# Fitting a nanobody to a bacterial transcriptional regulator

The target is a transcriptional regulator from Alphaproteobacteria, or possibly one domain of it. The binding site is formed mainly by strands and loops, where aromatic and aliphatic side chains lie among charged ones.

Target sequence: MPTNPEYVDWIVDQLSDFADVTTKRLFGGHAVLKDNLNFGLIFDDELYLKADEQNLQRFKSADSQQFTYQKADKTIYVSFWTVPETVIEDIDEFALWAHDAYDAALRAKKPKKKSKSK

Starting nanobody (122 residues): EVQLQASGGGLVQAGGSLRLSCAASGSNFYIVFTAWYRQSPGKERELVAKSFNGKTYYADSVKGRFTISNDAAKNTVDLQMNSLKPEDTAVYYCNAVVSENENDLANIYDVWGQGTQVTVSS

The two are predicted to dock like this:
Amino acid sequence: MPTNPEYVDWIVDQLSDFADVTTKRLFGGHAVLKDNLNFGLIFDDELYLKADEQNLQRFKSADSQQFTYQKADKTIYVSFWTVPETVIEDIDEFALWAHDAYDAALRAKKPKKKSKSK
Amino acid sequence: EVQLQASGGGLVQAGGSLRLSCAASGSNFYIVFTAWYRQSPGKERELVAKSFNGKTYYADSVKGRFTISNDAAKNTVDLQMNSLKPEDTAVYYCNAVVSENENDLANIYDVWGQGTQVTVSS
């Protein structure tokens, strides 16, 4: 199993001040959701949270790593970033990061009304 | 809907090589995570190799002998298996975690391939 179940339980517990989050088990990891909206990912006992322009600076300041994958010869950079354990350990600060990640996921969910640069 | 098809299994002598392929088909999907698992009779399914976030992982029992790679031209995830041992005999399964969105991992889910039998004779 790539992710320790105790780690997943810890993340859920540490998020209790933010929300009663749910997880969706994947064989390679877990998706973390609130109101059926994916705002976090857990792979290899590492938590990633959703980020966009509005909450990205805190991840860069923490020297967090962006989630990437390979497609052909290209590296694809995804809008999820690692969360320092020091943040996770501080329930109040973690709730702020989670709240902002959830808001970023909400902004990304909004459908495009029309494409102007096609 | 994404489908995975594993192939390349068979019977091989100890010390030989096999290349397994896991072909992905379907529309509008992006493979985020890939892995190969195996299951020997009477044992639980174990992770053999994975590719995640620009990194690869190998079980200690196969490190140095097996290589996971992507073949973009064929849209496959391959497992090159060298220096095979009888202990490598198992059904091999490919797994991928896929997203409907290239940059924004919305609607992420697992996909599994059918197993392919590898038998290594002594």

Every structure and binding effect described here is a computed prediction, plausible at best, and none has been measured. Numbering is sequential along each chain, rather than by an antibody scheme. Each candidate makes replacements in the nanobody and is compared with the current lead, initially the starting design.

## CDR1, CDR2 and the aromatic patch

The first candidate carries p.Val32Leu, at a CDR1 valine that rests against the target's Phe67 and Tyr69. It scores below the lead and has no reliable binding pose. Leucine is also hydrophobic, so its extra length or different branching may be the difficulty.

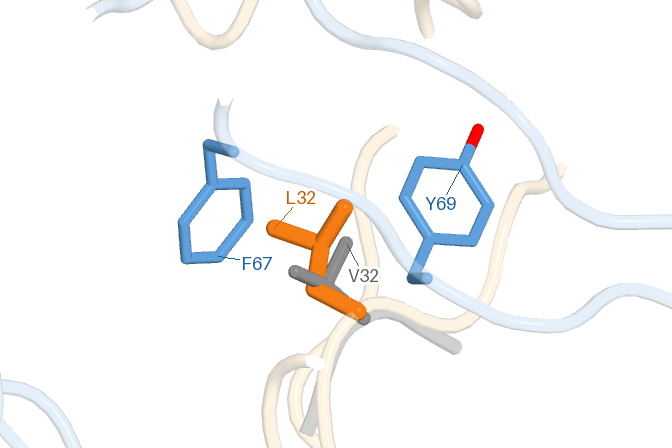
p.Val32Leu beside target Phe67 and Tyr69, with the old side chain gray, the new one orange and target residues blue. Each close-up shows one of several predicted models, with close polar atoms joined by dashes; the text goes by what most predictions agree on, which may be fewer bonds.

The next combines p.Phe33Leu, p.Asn53Glu and p.Ile108Tyr. Phe33 in CDR1 contacts target Gly28 and Phe43, Asn53 in CDR2 hydrogen-bonds to target Thr68 and its backbone, and Ile108 in CDR3 lies against target Leu26. The modelled interface deteriorates sharply. With three sites changed and no dependable pose, the cause cannot be located.

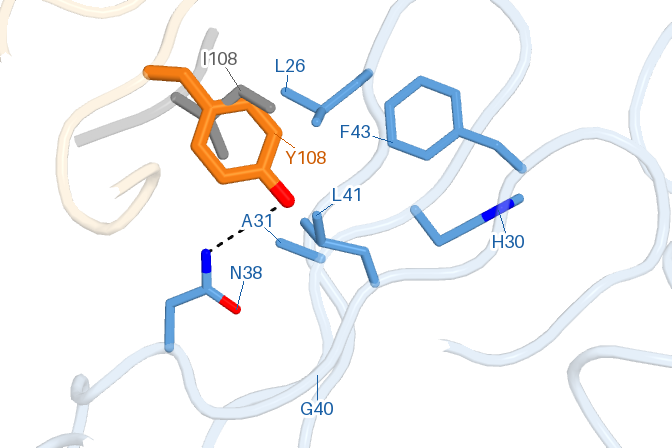
p.Ile108Tyr among target Leu26, Asn38, Leu41 and Phe43.

Position 53 is then changed alone: p.Asn53Tyr puts a ring in place of the amide that bonds to target Thr68. The candidate scores below the lead, and its placement is uncertain. A rigid, bulky ring may be unable to reproduce those hydrogen bonds.

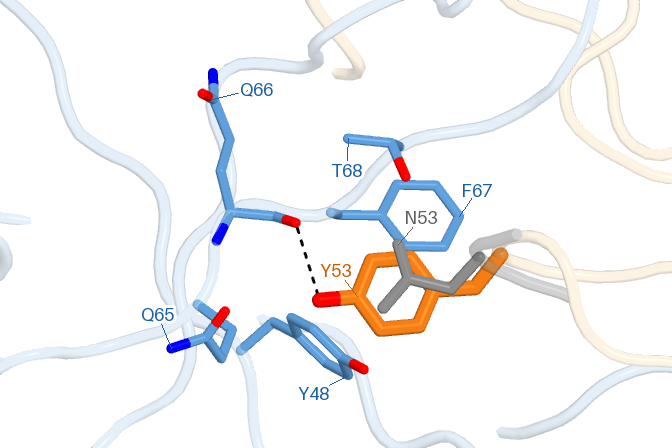
p.Asn53Tyr near target Tyr48, Phe67 and Thr68.

## The aspartates of CDR3 and their surroundings

The replacement p.Asp104Arg reverses the charge of a residue that forms a salt bridge with the target's Lys50. The modelled interface deteriorates, leaving no trustworthy pose. Repulsion between arginine and lysine is a likely explanation.

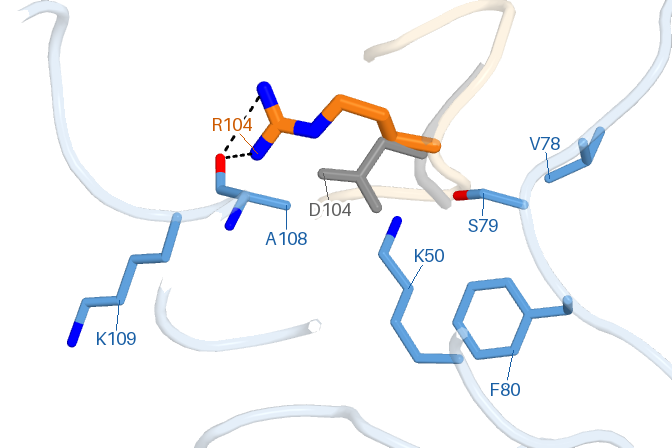
p.Asp104Arg near target Lys50, Phe80 and Lys109.

Asp110 lies against target Leu26 and Phe27 and hydrogen-bonds to the Phe27 backbone. With p.Asp110Met, the candidate scores below the lead and cannot be positioned with confidence. Methionine gives up the side-chain hydrogen bond, and its longer chain may be hard to accommodate.

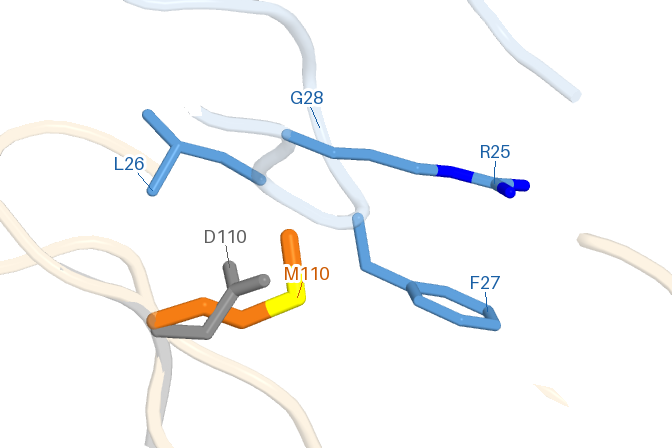
p.Asp110Met laid onto the earlier design's pose, beside target Arg25, Leu26 and Phe27.

One candidate joins p.Phe33Gly, p.Asn53Arg and p.Asp110Ala, altering the contacts with target Gly28 and Phe43, with Thr68, and with Leu26 and Phe27, respectively. The modelled interface improves, and this becomes the current lead. Gly33 only grazes target Phe27, and Ala110 brushes Arg25 and Leu26. Arg53 keeps a hydrogen bond to the target's Thr68 backbone, adds one to Tyr48 and lies along Phe67 and Tyr69. Arginine's flexible stem and polar tip seem suited to this mixed surface, while the smaller residues may let the nanobody settle differently. No single replacement can be given the credit.

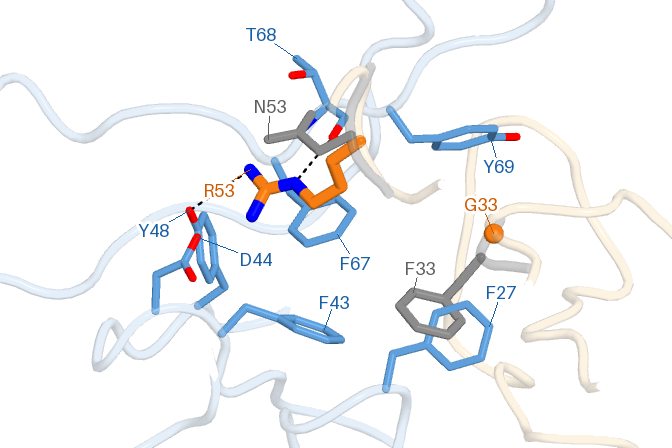
p.Asn53Arg and p.Phe33Gly, with the old binder laid onto the new pose, near target Phe27, Tyr48, Phe67 and Thr68.

## The edge of Phe27 and the tip of CDR3

Thr34 in CDR1 makes only marginal contact with target Phe27. The candidate with p.Thr34Ile scores about level with the lead and is not carried forward. Isoleucine reaches the ring no better, which probably explains the result, although nanobody Asp104 gains a backbone hydrogen bond to target Lys50.

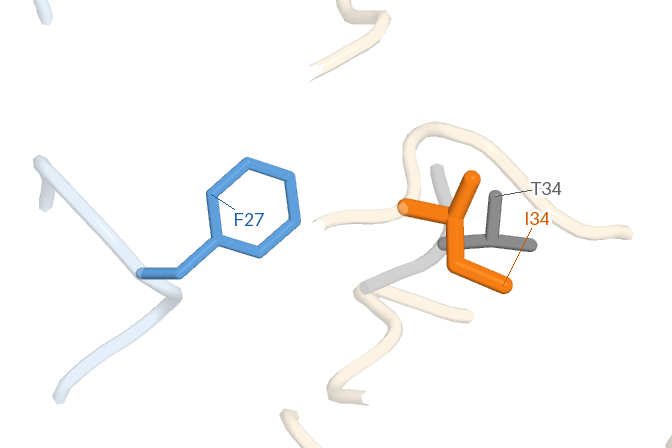
p.Thr34Ile beside target Phe27.

In CDR3, p.Ala106Ile enlarges a residue that just reaches target Asn38 and Phe80. This candidate scores above the current lead and replaces it. Ile106 nestles against target Leu37, Lys50 and Phe80 and the helical residues Ala105, Ala108 and Lys109, while its backbone bonds to that of Asn38. The branched side chain appears to fill a hollow that alanine leaves open, and lysine stems can supply part of such a nonpolar lining.

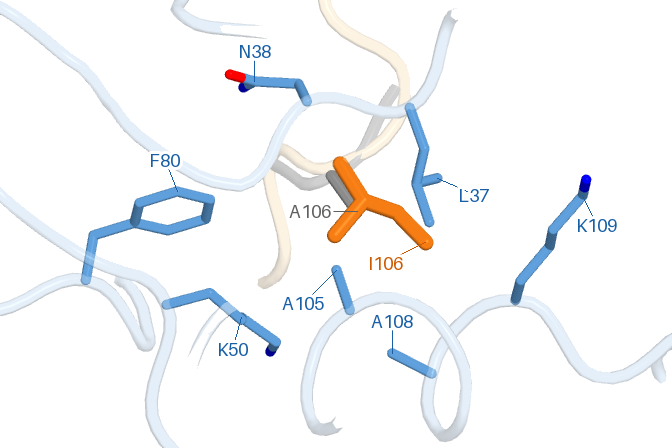
p.Ala106Ile among target Asn38, Lys50, Phe80, Ala108 and Lys109.

The replacement p.Thr34Ala shortens the threonine at the fringe of target Phe27. The modelled interface is essentially unchanged, and the lead stays. Alanine makes the same faint contact, suggesting that the hydroxyl contributes little.

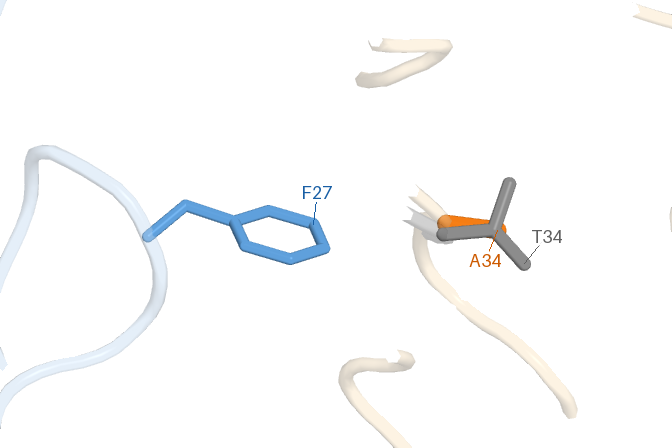
p.Thr34Ala beside target Phe27.

Next come p.Val32Pro, p.Thr34Ser and p.Asn95Gly together. In the lead, Val32 rests on target Tyr69, while Thr34 and the CDR3 residue Asn95 skim Phe27. The candidate scores far below the lead. Pro32 still meets Tyr69 and Gly95 still skims Phe27, but Ser34 has no stable contact. Nanobody Tyr37, Ala110 and Trp112 gain packing against Phe27, whereas Leu105 loses target Phe80, and Ile106 loses Leu37 and its bond to Asn38. Proline restricts a backbone and glycine loosens it, so altered loop geometry is a possible cause.

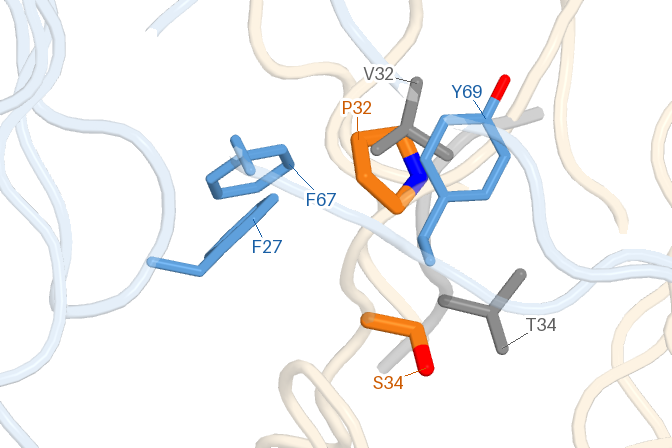
p.Val32Pro and p.Thr34Ser near target Phe27, Phe67 and Tyr69.

## Around Tyr69 and along CDR3

Another candidate groups p.Ile31Thr, p.Val97Phe and p.Asp104Asn. Ile31 in CDR1 lightly touches target Tyr69, Val97 in CDR3 lies against Leu26 and Phe27, and Asp104 pairs with target Lys50. The modelled interface deteriorates greatly, and no credible pose emerges. Crowding by the ring and loss of the negative charge are both plausible, but cannot be separated.

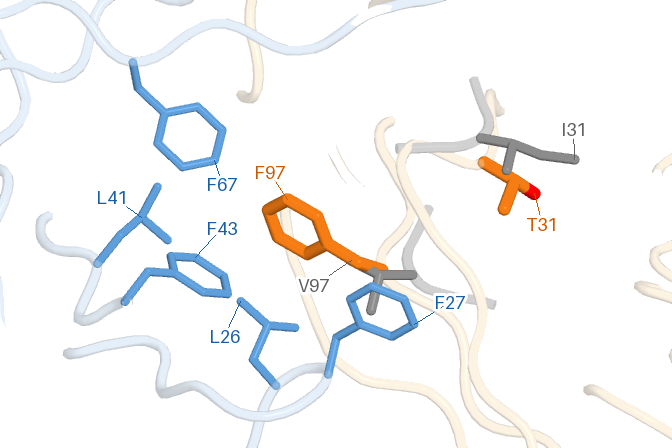
p.Val97Phe and p.Ile31Thr near target Leu26, Phe27, Phe43 and Phe67.

Tyr30 in CDR1 has only glancing contact with target Tyr69 and Lys71. The p.Tyr30Leu candidate scores far below the lead, without a settled pose. Such light contacts do not explain so large a loss; the tyrosine may help shape the nanobody's own loops.

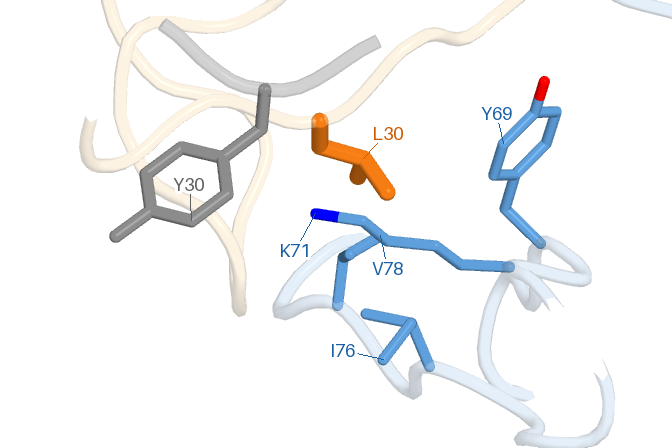
p.Tyr30Leu near target Tyr69, Lys71, Ile76 and Val78.

With p.Val32Ser, a small polar residue replaces the valine resting on target Tyr69. The modelled interface deteriorates severely, and the nanobody has no clear placement. Together with the leucine result, this suggests that the position needs both nonpolar character and a compact shape.

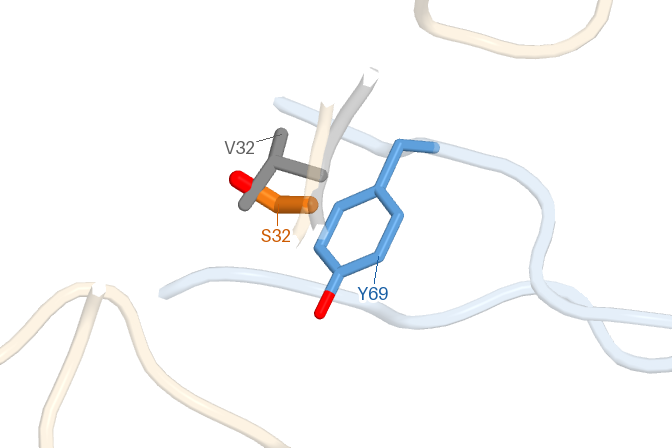
p.Val32Ser beside target Tyr69.

The combination of p.Ile31Thr, p.Asp104Gly and p.Ile106Leu alters the light touch on target Tyr69, the salt bridge to target Lys50 and the packing between Phe80 and the helix. It scores below the lead. The pose shifts, and neither Thr31 nor Gly104 holds a contact. Leu106 now lies on target Val78 and bonds through its backbone to Ser79. Nanobody Tyr30 gains packing on target Lys71, and Ser99 engages Tyr69. However, Arg53 loses its bond to target Tyr48, and Glu102 loses its links to Tyr69 and Lys71. The new contacts apparently do not repay those lost.

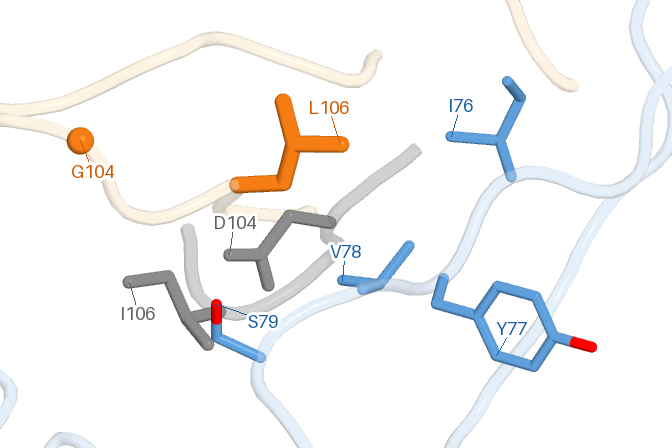
p.Ile106Leu and p.Asp104Gly, with the old binder laid onto the new pose, near target Ile76, Tyr77, Val78 and Ser79.

## The base of CDR3 and its neighbours

The replacement p.Val97Leu adds one carbon to the side chain lying against target Leu26 and Phe27. The modelled interface improves greatly, making this candidate the current lead. Leu97 keeps both partners and also reaches target Phe43, while nanobody Phe52 gains packing on Phe67. Ile106 gives up target Leu37 and its bond to Asn38, and Ile108 also loses Asn38. Filling the hydrophobic space near Phe43 seems to outweigh these losses.

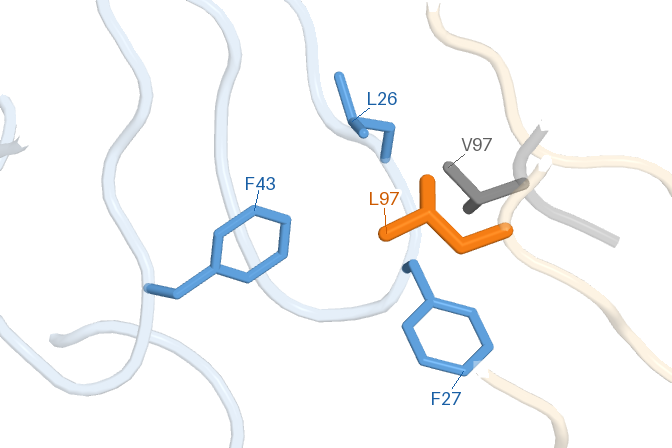
p.Val97Leu among target Leu26, Phe27 and Phe43.

The adjacent Ala96 scarcely meets target Phe27. Introducing p.Ala96Pro gives a candidate that scores below the lead. Proline's contact is equally faint, and although Arg53 gains a salt bridge to target Asp44, nanobody Asn95 loses its packing on Phe27. Proline lacks a backbone NH and may distort the strand entering CDR3.

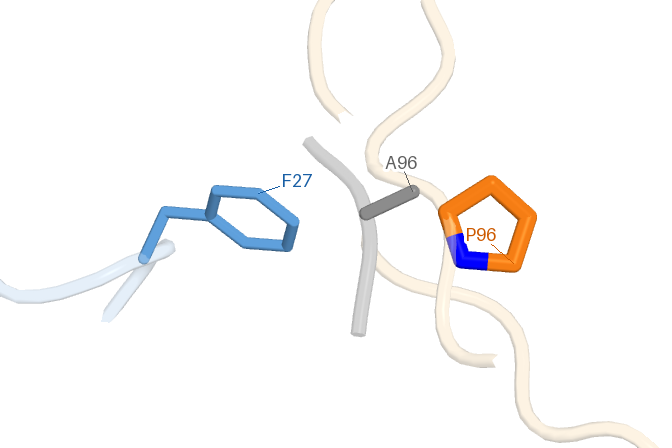
p.Ala96Pro beside target Phe27.

CDR3 next receives p.Leu97Tyr, p.Glu102Ala and p.Leu105Gly. Leu97 contacts target Leu26, Phe27 and Phe43. Glu102 forms a salt bridge with target Lys71, lies against Ile76 and bonds through its backbone to Tyr69. Leu105 sits among target Leu41, Phe67, Val78 and Phe80, with a backbone bond to Asn38. The candidate falls far below the lead and has no convincing pose. Removing a charge pair and a hydrophobic anchor while adding a bulky ring could all contribute.

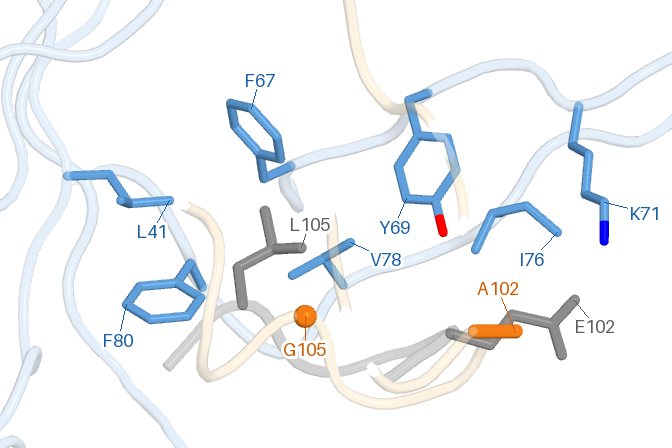
p.Leu105Gly and p.Glu102Ala near target Leu41, Phe67, Lys71, Val78 and Phe80.

The replacement p.Thr34Gly removes the side chain at the margin of target Phe27. The modelled interface deteriorates, so the lead is retained. Gly34 still grazes the ring, but nanobody Phe52 loses target Phe67 and Leu105 loses Phe80. Since alanine and isoleucine are tolerated, glycine's backbone flexibility is a likelier cause than any missing direct contact.

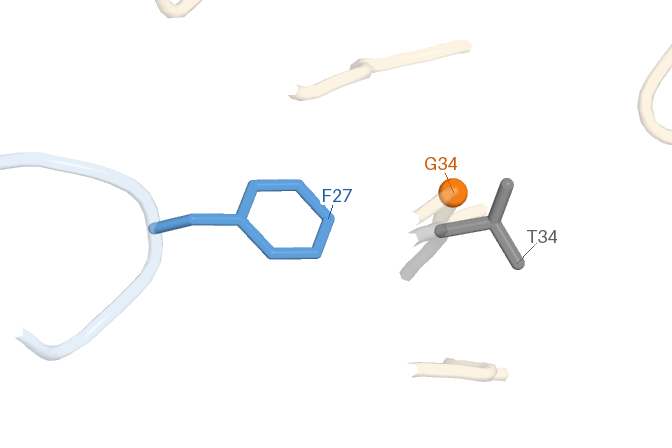
p.Thr34Gly beside target Phe27.

## The whole interface

The best design carries p.Phe33Gly, p.Asn53Arg, p.Val97Leu, p.Ala106Ile and p.Asp110Ala. It scores far above the starting nanobody, and its interface is predicted with confidence.

Final sequence: EVQLQASGGGLVQAGGSLRLSCAASGSNFYIVGTAWYRQSPGKERELVAKSFRGKTYYADSVKGRFTISNDAAKNTVDLQMNSLKPEDTAVYYCNALVSENENDLINIYAVWGQGTQVTVSS

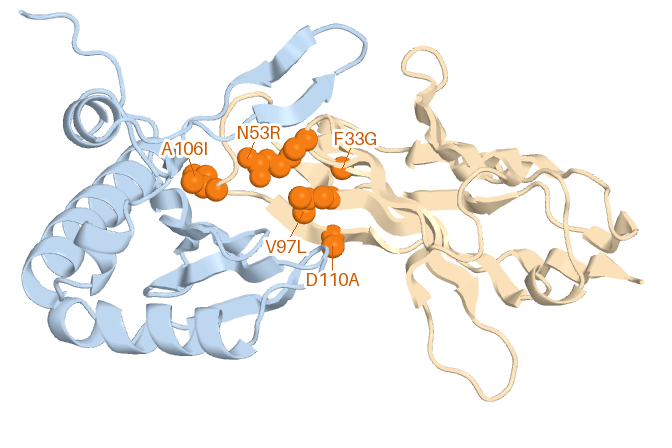
The final complex, with the target pale blue, the nanobody pale orange and side chains that differ from the start as orange spheres.

The predictions favor well-fitted aliphatic side chains on the target's hydrophobic surfaces. The clearest cases are leucine at nanobody position 97, against target Leu26, Phe27 and Phe43; isoleucine at 106, between target Phe80 and the helix; and valine at 32, on target Tyr69. Nanobody Phe52 and Leu105 extend this packing, though neither is varied alone.

Among polar contacts, the predictions favor aspartate at 104, opposite target Lys50. The best model also pairs Glu102 with target Lys71 and bonds Asn103 to target Tyr77 and Ser79. Arginine at 53, reaching target Tyr48 and the Thr68 backbone, is supported only in company with small residues at 33 and 110.

The predictions argue against leucine at 30, leucine or serine at 32, glycine at 34, tyrosine at 53, proline at 96, a positive charge at 104 and methionine at 110. Aromatic rings at 97 are suspect, but appear only alongside other replacements. Even lightly contacting positions such as 30, 34 and 96 call for care, probably because they hold the binding loops in shape.